The starting design was a 72-residue minibinder that lay against its target, an Ead/Ea22-like family protein from Citrobacter, by way of a strand and a helix. All structures and binding outcomes described here came from computational prediction, not from measurement.

Target sequence: MTALNKQALLIENGQLVADTLRHLADNEIDSDYFAITSTNENGTEIDHELVITDYALQAAGTVDELVRALEAAEKRIAEHNFENRLLANADRDIKALRQRIAELEARTVCLPKLPVLGSNAEWYEGFAAGASGMRNECADAIRAAGIGVKGE

Starting design: NPSPGLSQRIRVQLFDDDDGSTIEITFNVTLDPDDDDDDPEVRLLTFALIIEIAILGALLIALKIRKIRKQQ

Folding the sequences together gives this model.
Amino acid sequence: MTALNKQALLIENGQLVADTLRHLADNEIDSDYFAITSTNENGTEIDHELVITDYALQAAGTVDELVRALEAAEKRIAEHNFENRLLANADRDIKALRQRIAELEARTVCLPKLPVLGSNAEWYEGFAAGASGMRNECADAIRAAGIGVKGE
Amino acid sequence: NPSPGLSQRIRVQLFDDDDGSTIEITFNVTLDPDDDDDDPEVRLLTFALIIEIAILGALLIALKIRKIRKQQ
Repeated sequence: MTALNKQALLIENGQLVADTLRHLADNEIDSDYFAITSTNENGTEIDHELVITDYALQAAGTVDELVRALEAAEKRIAEHNFENRLLANADRDIKALRQRIAELEARTVCLPKLPVLGSNAEWYEGFAAGASGMRNECADAIRAAGIGVKGE
Repeated sequence: NPSPGLSQRIRVQLFDDDDGSTIEITFNVTLDPDDDDDDPEVRLLTFALIIEIAILGALLIALKIRKIRKQQ
């Protein structure tokens, strides 16, 4: 039994009560009177004395208005619940995107190792200096793009 | 915040014009404290509707009791 089924039964019973009261007021209830005393938790009492036929008509109208108000409130709540679900989905998507951005910002690349030179010839010195300089310039350009460089 | 519990004590008194007697039915209508954060307006409307239905039921019972007493 779901909460929707309970509310639907309550609304249906309220409508039946209102119809029954109108029928009784028109046809079946005599003009005797009765009293209703209601007491809240604070001990405050409210008294009503009513002719039964007058009560039946007034109560039927009151029940109709309560049923109508309850249906309207339930519709408003359903609309707000749908909106809240959309907001929760958007929040989940934002968190996922933030995590992906953090993963991209943490990326690093490795540059190739410089060769080990086994010669002291002057051309080897020029090659080593050029290779080291170019590697450093590549590393600097990569860092300027916001990417980390490993293997230094 | 959870909504507080709701409670009303209702007394229905049916008067008999013929013999001056009274039939009295007393009962409580309660809603437990709201654990699931239902809309306060819906809670109050539901409470009011339950009270109206219960008053009708009490009145019909009192009318039946009076009818049975008069058949004796």

The binder's strand paired with a target strand, with binder R9, R11, Q13 and F15 making backbone hydrogen bonds to target T39, T37, A35 and Y33, respectively. Its helix laid a largely nonpolar face along the target's helices and reached over to target F34 and I36. Toward either end of that helix were salt bridges, from binder E41 to target R76 and from binder R66 to target D30 and D32. Each design was compared with the baseline, the best design up to that point.

The first design combined L49N and I55Q. Binder L49 had rested on target L10, V63 and V67, and I55 on target I36 and Y55. Introduced into the baseline, the pair produced a predicted loss in binding. The binder could no longer be placed with confidence, probably because polar amides give up water when buried and find little compensation on a nonpolar surface.

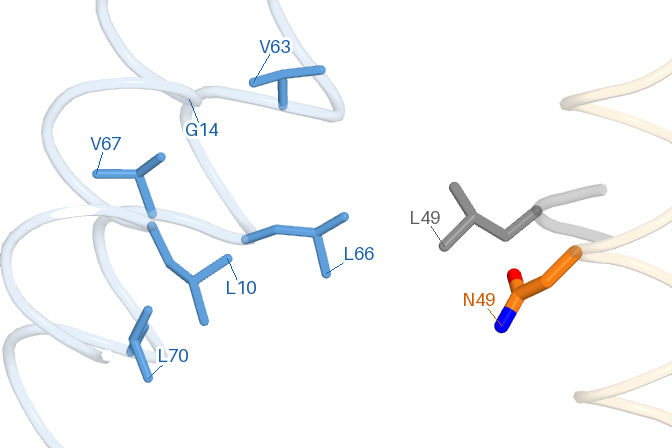
L49N near target L10, V63, L66 and V67, with the old side chain gray, the new one orange and the target's residues blue. These views use one predicted model apiece and draw its polar contacts as dashes; some don't hold up in repeat predictions, and the text doesn't count them.

L14M and L59D altered two leucines that both leaned on target F34, with L59 also touching target Y55. This variant was expected to bind less tightly than the baseline. Its position on the target was uncertain. Methionine is a mild replacement for leucine, so a carboxylate facing aromatic rings was the likelier fault.

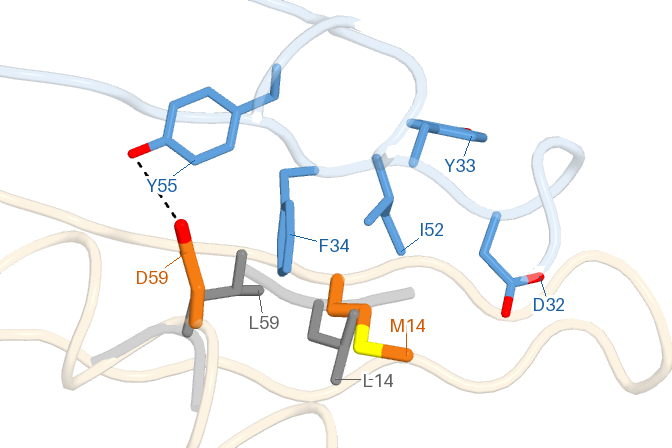
L59D and L14M near target D32, Y33, F34, I52 and Y55.

Next came R11Y and V42I. Binder R11 had lain against target T37 and hydrogen-bonded to it, while V42 touched target L70, A73 and I77. Set against the baseline, the variant was the weaker predicted binder. No reliable arrangement emerged, leaving it unclear whether the loss of arginine or the extra bulk at position 42 was responsible.

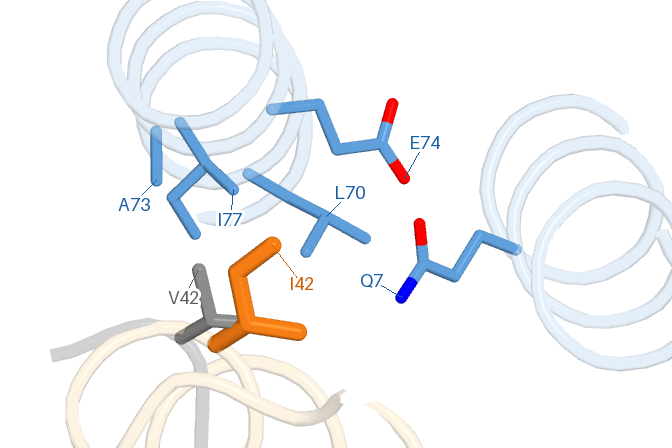
V42I near target L70, A73 and I77.

L14R returned to the leucine beside target F34, and L63V shortened one that only grazed target I52. For this binder, the edits were predicted to hinder binding. R14 kept the contact with F34 and formed a salt bridge with target D32, while V63 remained marginal. However, binder F15 lost its backbone hydrogen bond to target Y33, so the new charge pair may have come at the cost of shifting the strand.

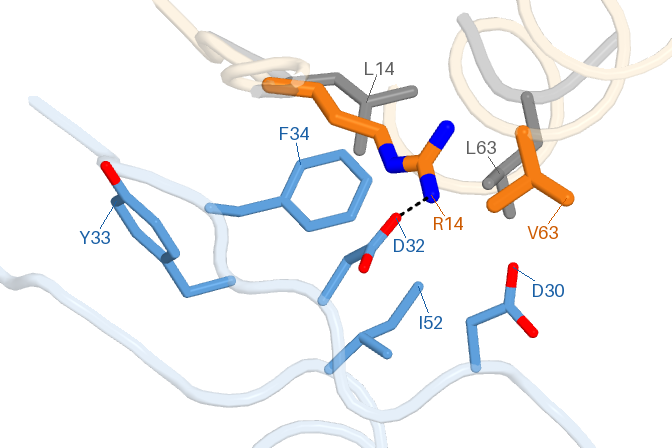
L14R and L63V near target D32, Y33, F34 and I52.

In the following design, L45I changed a residue seated on target A69 and L70, and I51T one with no lasting target contact. With these edits, the computed affinity rose. I45 kept both partners and added target L66, which binder L49 now reached as well, while T51 stayed out of contact. Isoleucine's branching may have fitted this nonpolar patch better, although an indirect effect of T51 could not be excluded. Both edits entered the baseline.

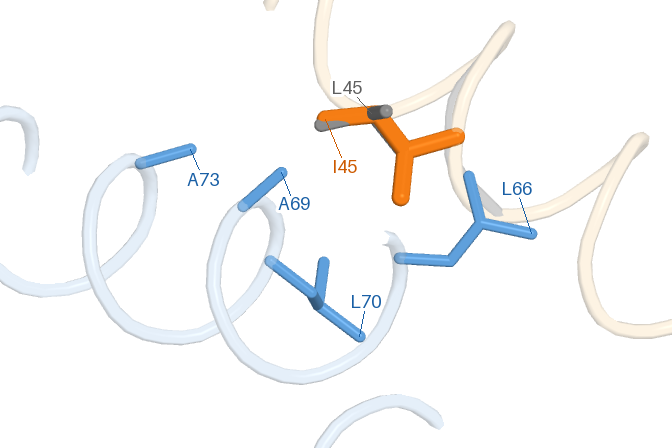
L45I near target L66, A69, L70 and A73.

E41Q removed the charge that paired with target R76, and L60I reshaped a side chain that brushed target L24. Together they weakened the modelled interaction. Neither new residue held a steady contact. Glutamine has nearly the shape of glutamate but cannot form a salt bridge, which plausibly accounted for part of the loss.

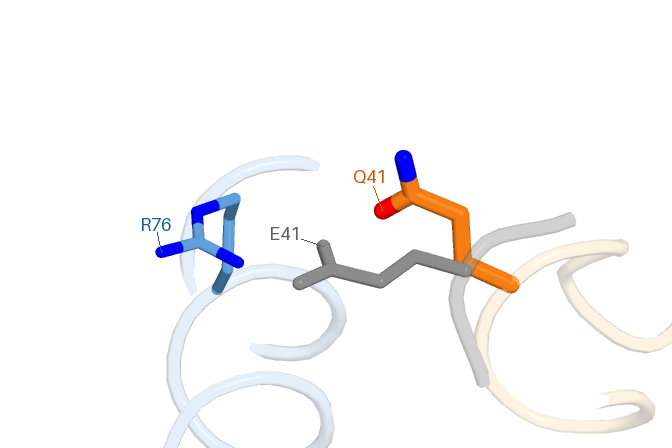
E41Q near target R76.

L14T was paired with D39F. In this baseline, binder L14 lightly touched target Y33, F34 and I52, and the loop residue D39 lay on target I77. The edits produced a large loss in predicted binding. T14 sat against target F34 and F39 reached target I77 and H80, while binder R66 lost its salt bridge to target D30. These contacts did not readily explain so large a drop.

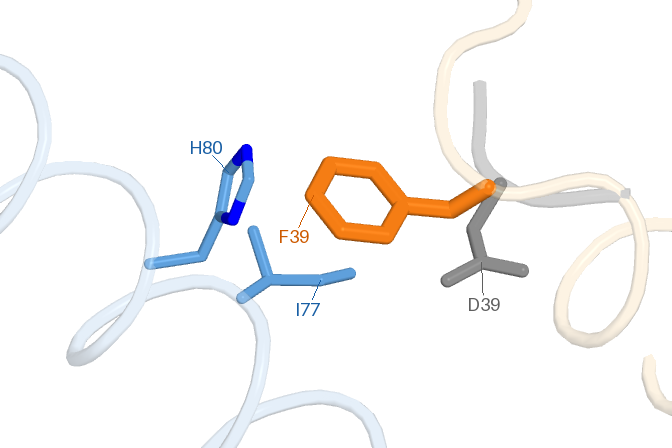
D39F near target I77 and H80.

I45K placed a charge where isoleucine met target L66, A69 and L70, and I50L changed a residue at the fringe of target L10. The variant was expected to hold the target less tightly than the baseline. Neither replacement kept a stable contact, and the salt bridge from binder E41 to target R76 disappeared. Lysine was probably unsuited to the nonpolar patch and may have loosened this end of the helix.

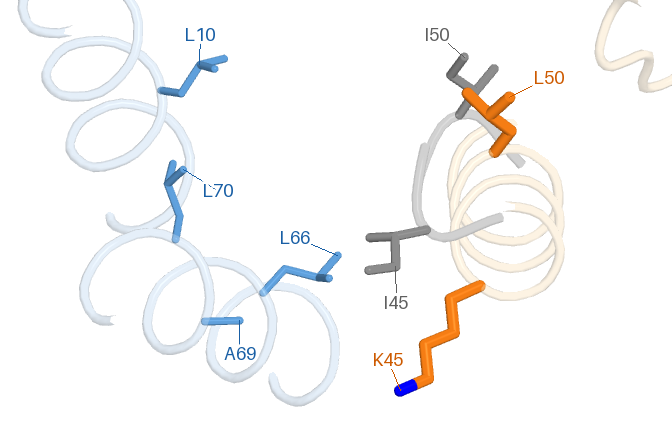
I45K and I50L near target L10, L66, A69 and L70.

Q8M and F15M lay at opposite ends of the strand. Binder Q8 had touched target S38, while F15 covered target Y33, F34 and A35 and shared a backbone hydrogen bond with Y33. Variant and baseline were predicted to bind about equally. M8 still met S38, M15 only skimmed target D32 and Y33, and binder D39 gained a salt bridge to target R76. The aromatic ring seemed less important than its contacts had implied, but neither edit was kept.

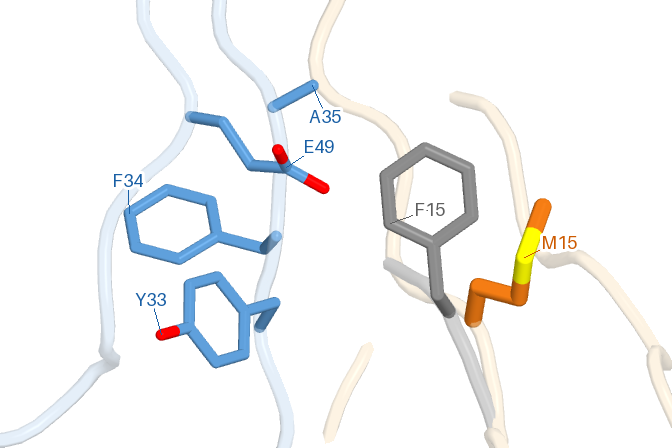
F15M near target Y33, F34 and A35.

F15P replaced the same phenylalanine, this time alongside I53M, at a position that rested on target V17. The combination helped binding in the prediction. P15 made only faint contact with target Y33 and F34, and proline has no backbone NH to donate. M53 spanned target N13 and V17, binder E52 gained a hydrogen bond to target Y55, and binder L56 reached target T20. A better-seated helix may have outweighed the shorter strand pairing. Both edits were carried forward.

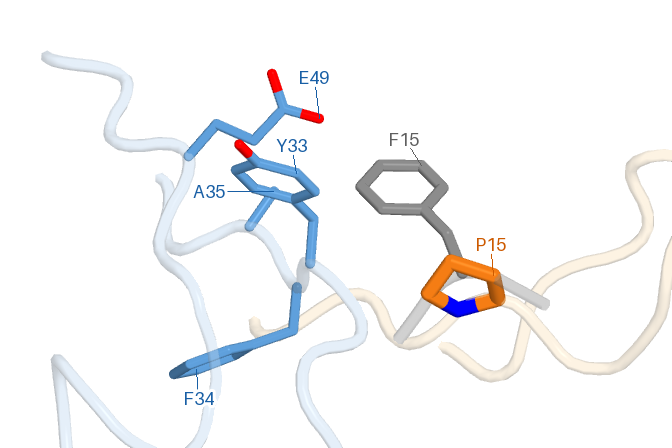
F15P near target Y33, F34 and A35.

D35L and E52L each exchanged an acid for leucine. Binder D35 had formed a salt bridge with target K6, while E52 hydrogen-bonded to target Y55 and touched target V63. With these edits, predicted affinity fell sharply. L35 lost touch with the target, and L52 lay on target T62 and V63 without the hydrogen bond. The added nonpolar surface apparently failed to repay the polar interactions given up.

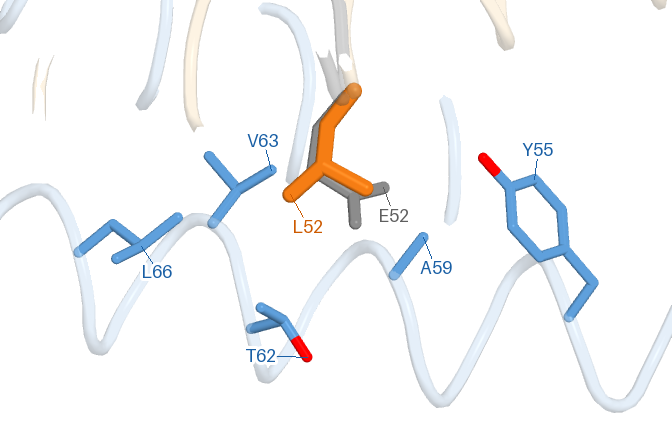
E52L near target Y55, T62 and V63.

P15D changed the proline that skirted target Y33 and F34, and L59W enlarged the leucine set against target F34 and Y55. The pair greatly weakened the computed interaction, and no dependable placement was found. Tryptophan may have been too large for the site, and aspartate may have been repelled by nearby target D32.

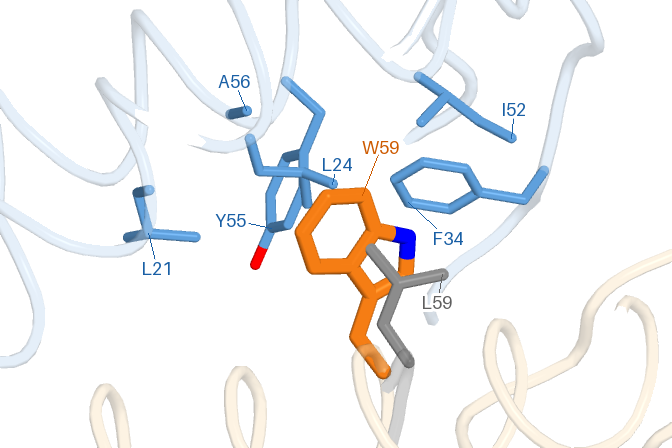
L59W near target L21, L24, F34, I52 and Y55.

Q13R altered a residue bonded through its backbone to target A35, and E52M revisited the glutamate at target Y55 and V63. Introduced into the baseline, they produced a predicted loss in binding. R13 kept the backbone bond and added a hydrogen bond to target T37. M52 shifted to target A59 and T62, and binder L56 came away from target V17 and T20. Both designs with a nonpolar residue at position 52 had now fared worse, hinting that glutamate suited it better.

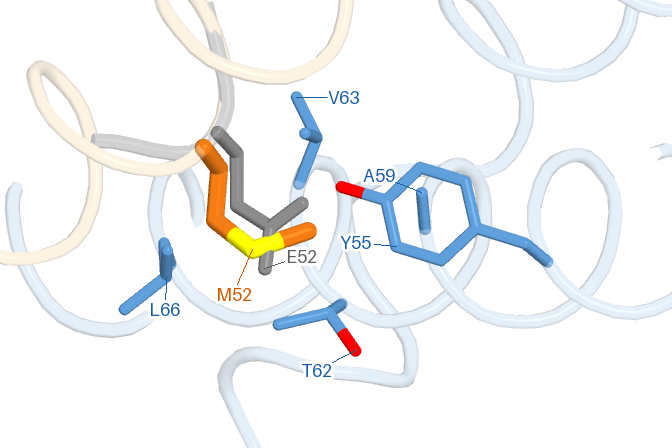
E52M near target Y55, A59, T62 and V63.

Q13N shortened the strand residue opposite target A35, while L56N made a polar residue of the leucine on target V17, T20 and L21. This variant was expected to bind about as well as the baseline. N13 preserved the backbone bond, N56 still touched V17 and L21, and binder L49 made firm contact with target L10, V63 and V67. Position 56 appeared not to need leucine, though the baseline stayed unchanged.

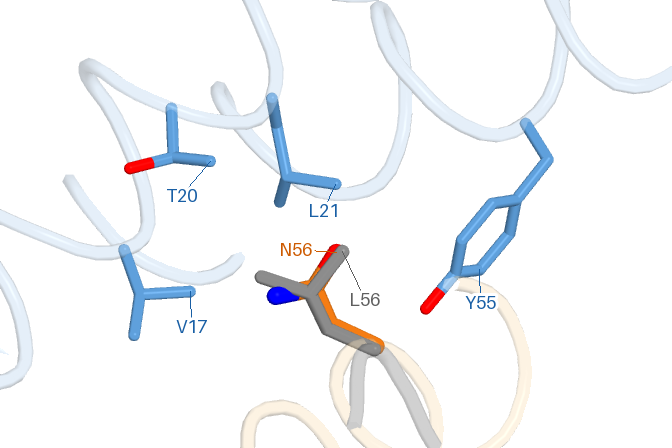
L56N near target V17, T20, L21 and Y55.

Q8Y and A48E enlarged residues that lay on target S38 and L66, respectively. Compared with the baseline, the variant was a far weaker predicted binder. Y8 moved to target N40, E48 held no steady contact, and binder S7 and I10 lost their hold on the target. A carboxylate was probably a poor substitute for a methyl group facing leucine, and the tyrosine may also have displaced the start of the strand.

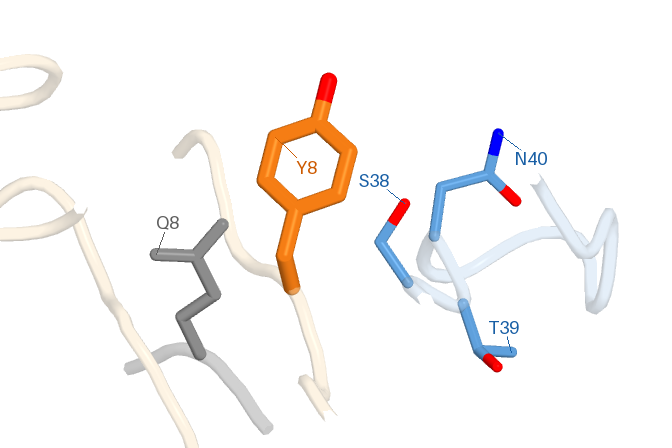
Q8Y near target S38, T39 and N40.

Q13T and L56A again changed the glutamine paired with target A35 and the leucine on target V17, T20 and L21. For this binder, the edits were predicted to help binding. T13 retained the backbone bond, and A56 touched L21 and made a backbone hydrogen bond to target Y55. Binder L49 settled onto target L10, V63 and V67, while binder E52 lost its hydrogen bond to Y55, which therefore seemed dispensable. Threonine favors strands and alanine favors helices, and the smaller side chain at 56 may have let the helix seat more closely. Both edits joined the baseline.

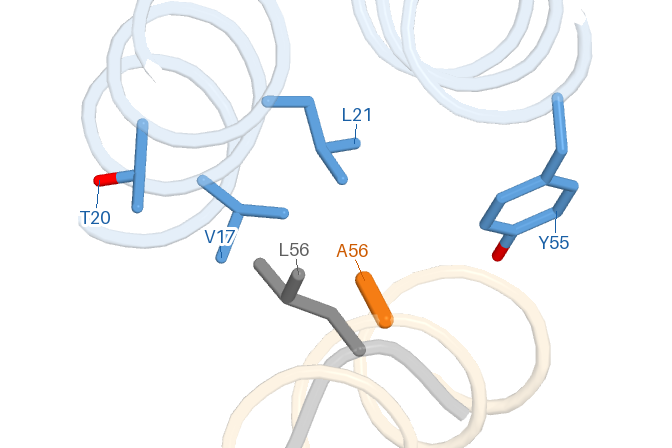
L56A near target V17, T20, L21 and Y55.

G5P changed a loop residue that glanced off target E41, and I50L a residue now resting on target L10. With these edits, computed affinity stayed about where it was. P5 made no lasting contact, and L50 took over the contact with L10. This tolerance supported lysine as the likelier cause of the earlier loss with I45K and I50L. Neither edit was retained.

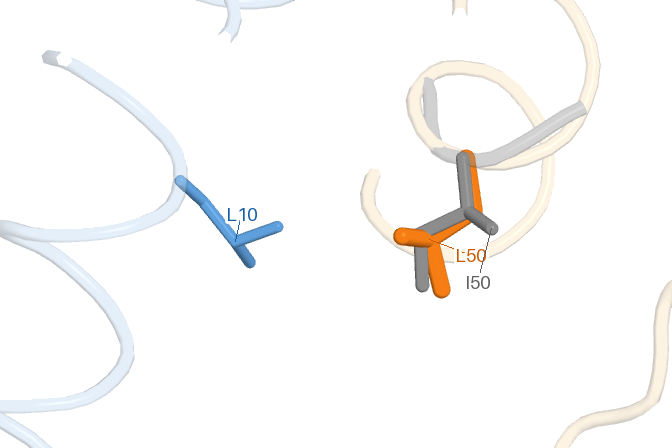
I50L near target L10.

The best design overall carried Q13T, F15P, L45I, I51T, I53M and L56A. It was predicted to bind far better than the starting design, with a confidently modelled interface.

Final design: NPSPGLSQRIRVTLPDDDDGSTIEITFNVTLDPDDDDDDPEVRLITFALITEMAIAGALLIALKIRKIRKQQ

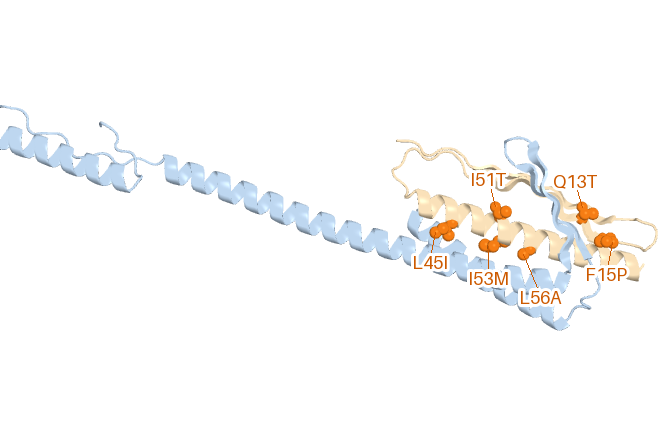
The whole final complex, with the target pale blue, the binder pale orange and the side chains that differ from the start as orange spheres.

Since the edits came in pairs, the preferences of single positions remained inferences. The predictions favored a binder strand whose positions 9, 11 and 13 paired through the backbone with target T39, T37 and A35. Threonine served well at 13, and neither an aromatic ring nor a backbone hydrogen bond was required at 15.

Along the binder's helix, they favored aliphatic side chains of suitable size: isoleucine at 45 for target L66, A69 and L70, leucine at 49 for target L10, V63, L66 and V67, and methionine at 53 for target N13, G14 and V17. Isoleucine at 55 and leucine at 59 covered target I36, F34 and Y55, while alanine sufficed at 48 and 56. Around this core, the favored designs kept glutamate at 52 and the salt bridges from binder E41 to target R76 and from binder R66 to target D32. The predictions disfavored designs that put a charge at 45, 48 or 59, amides at 49 and 55 together, or tryptophan at 59, as well as those that replaced the binder's interfacial acids with nonpolar residues.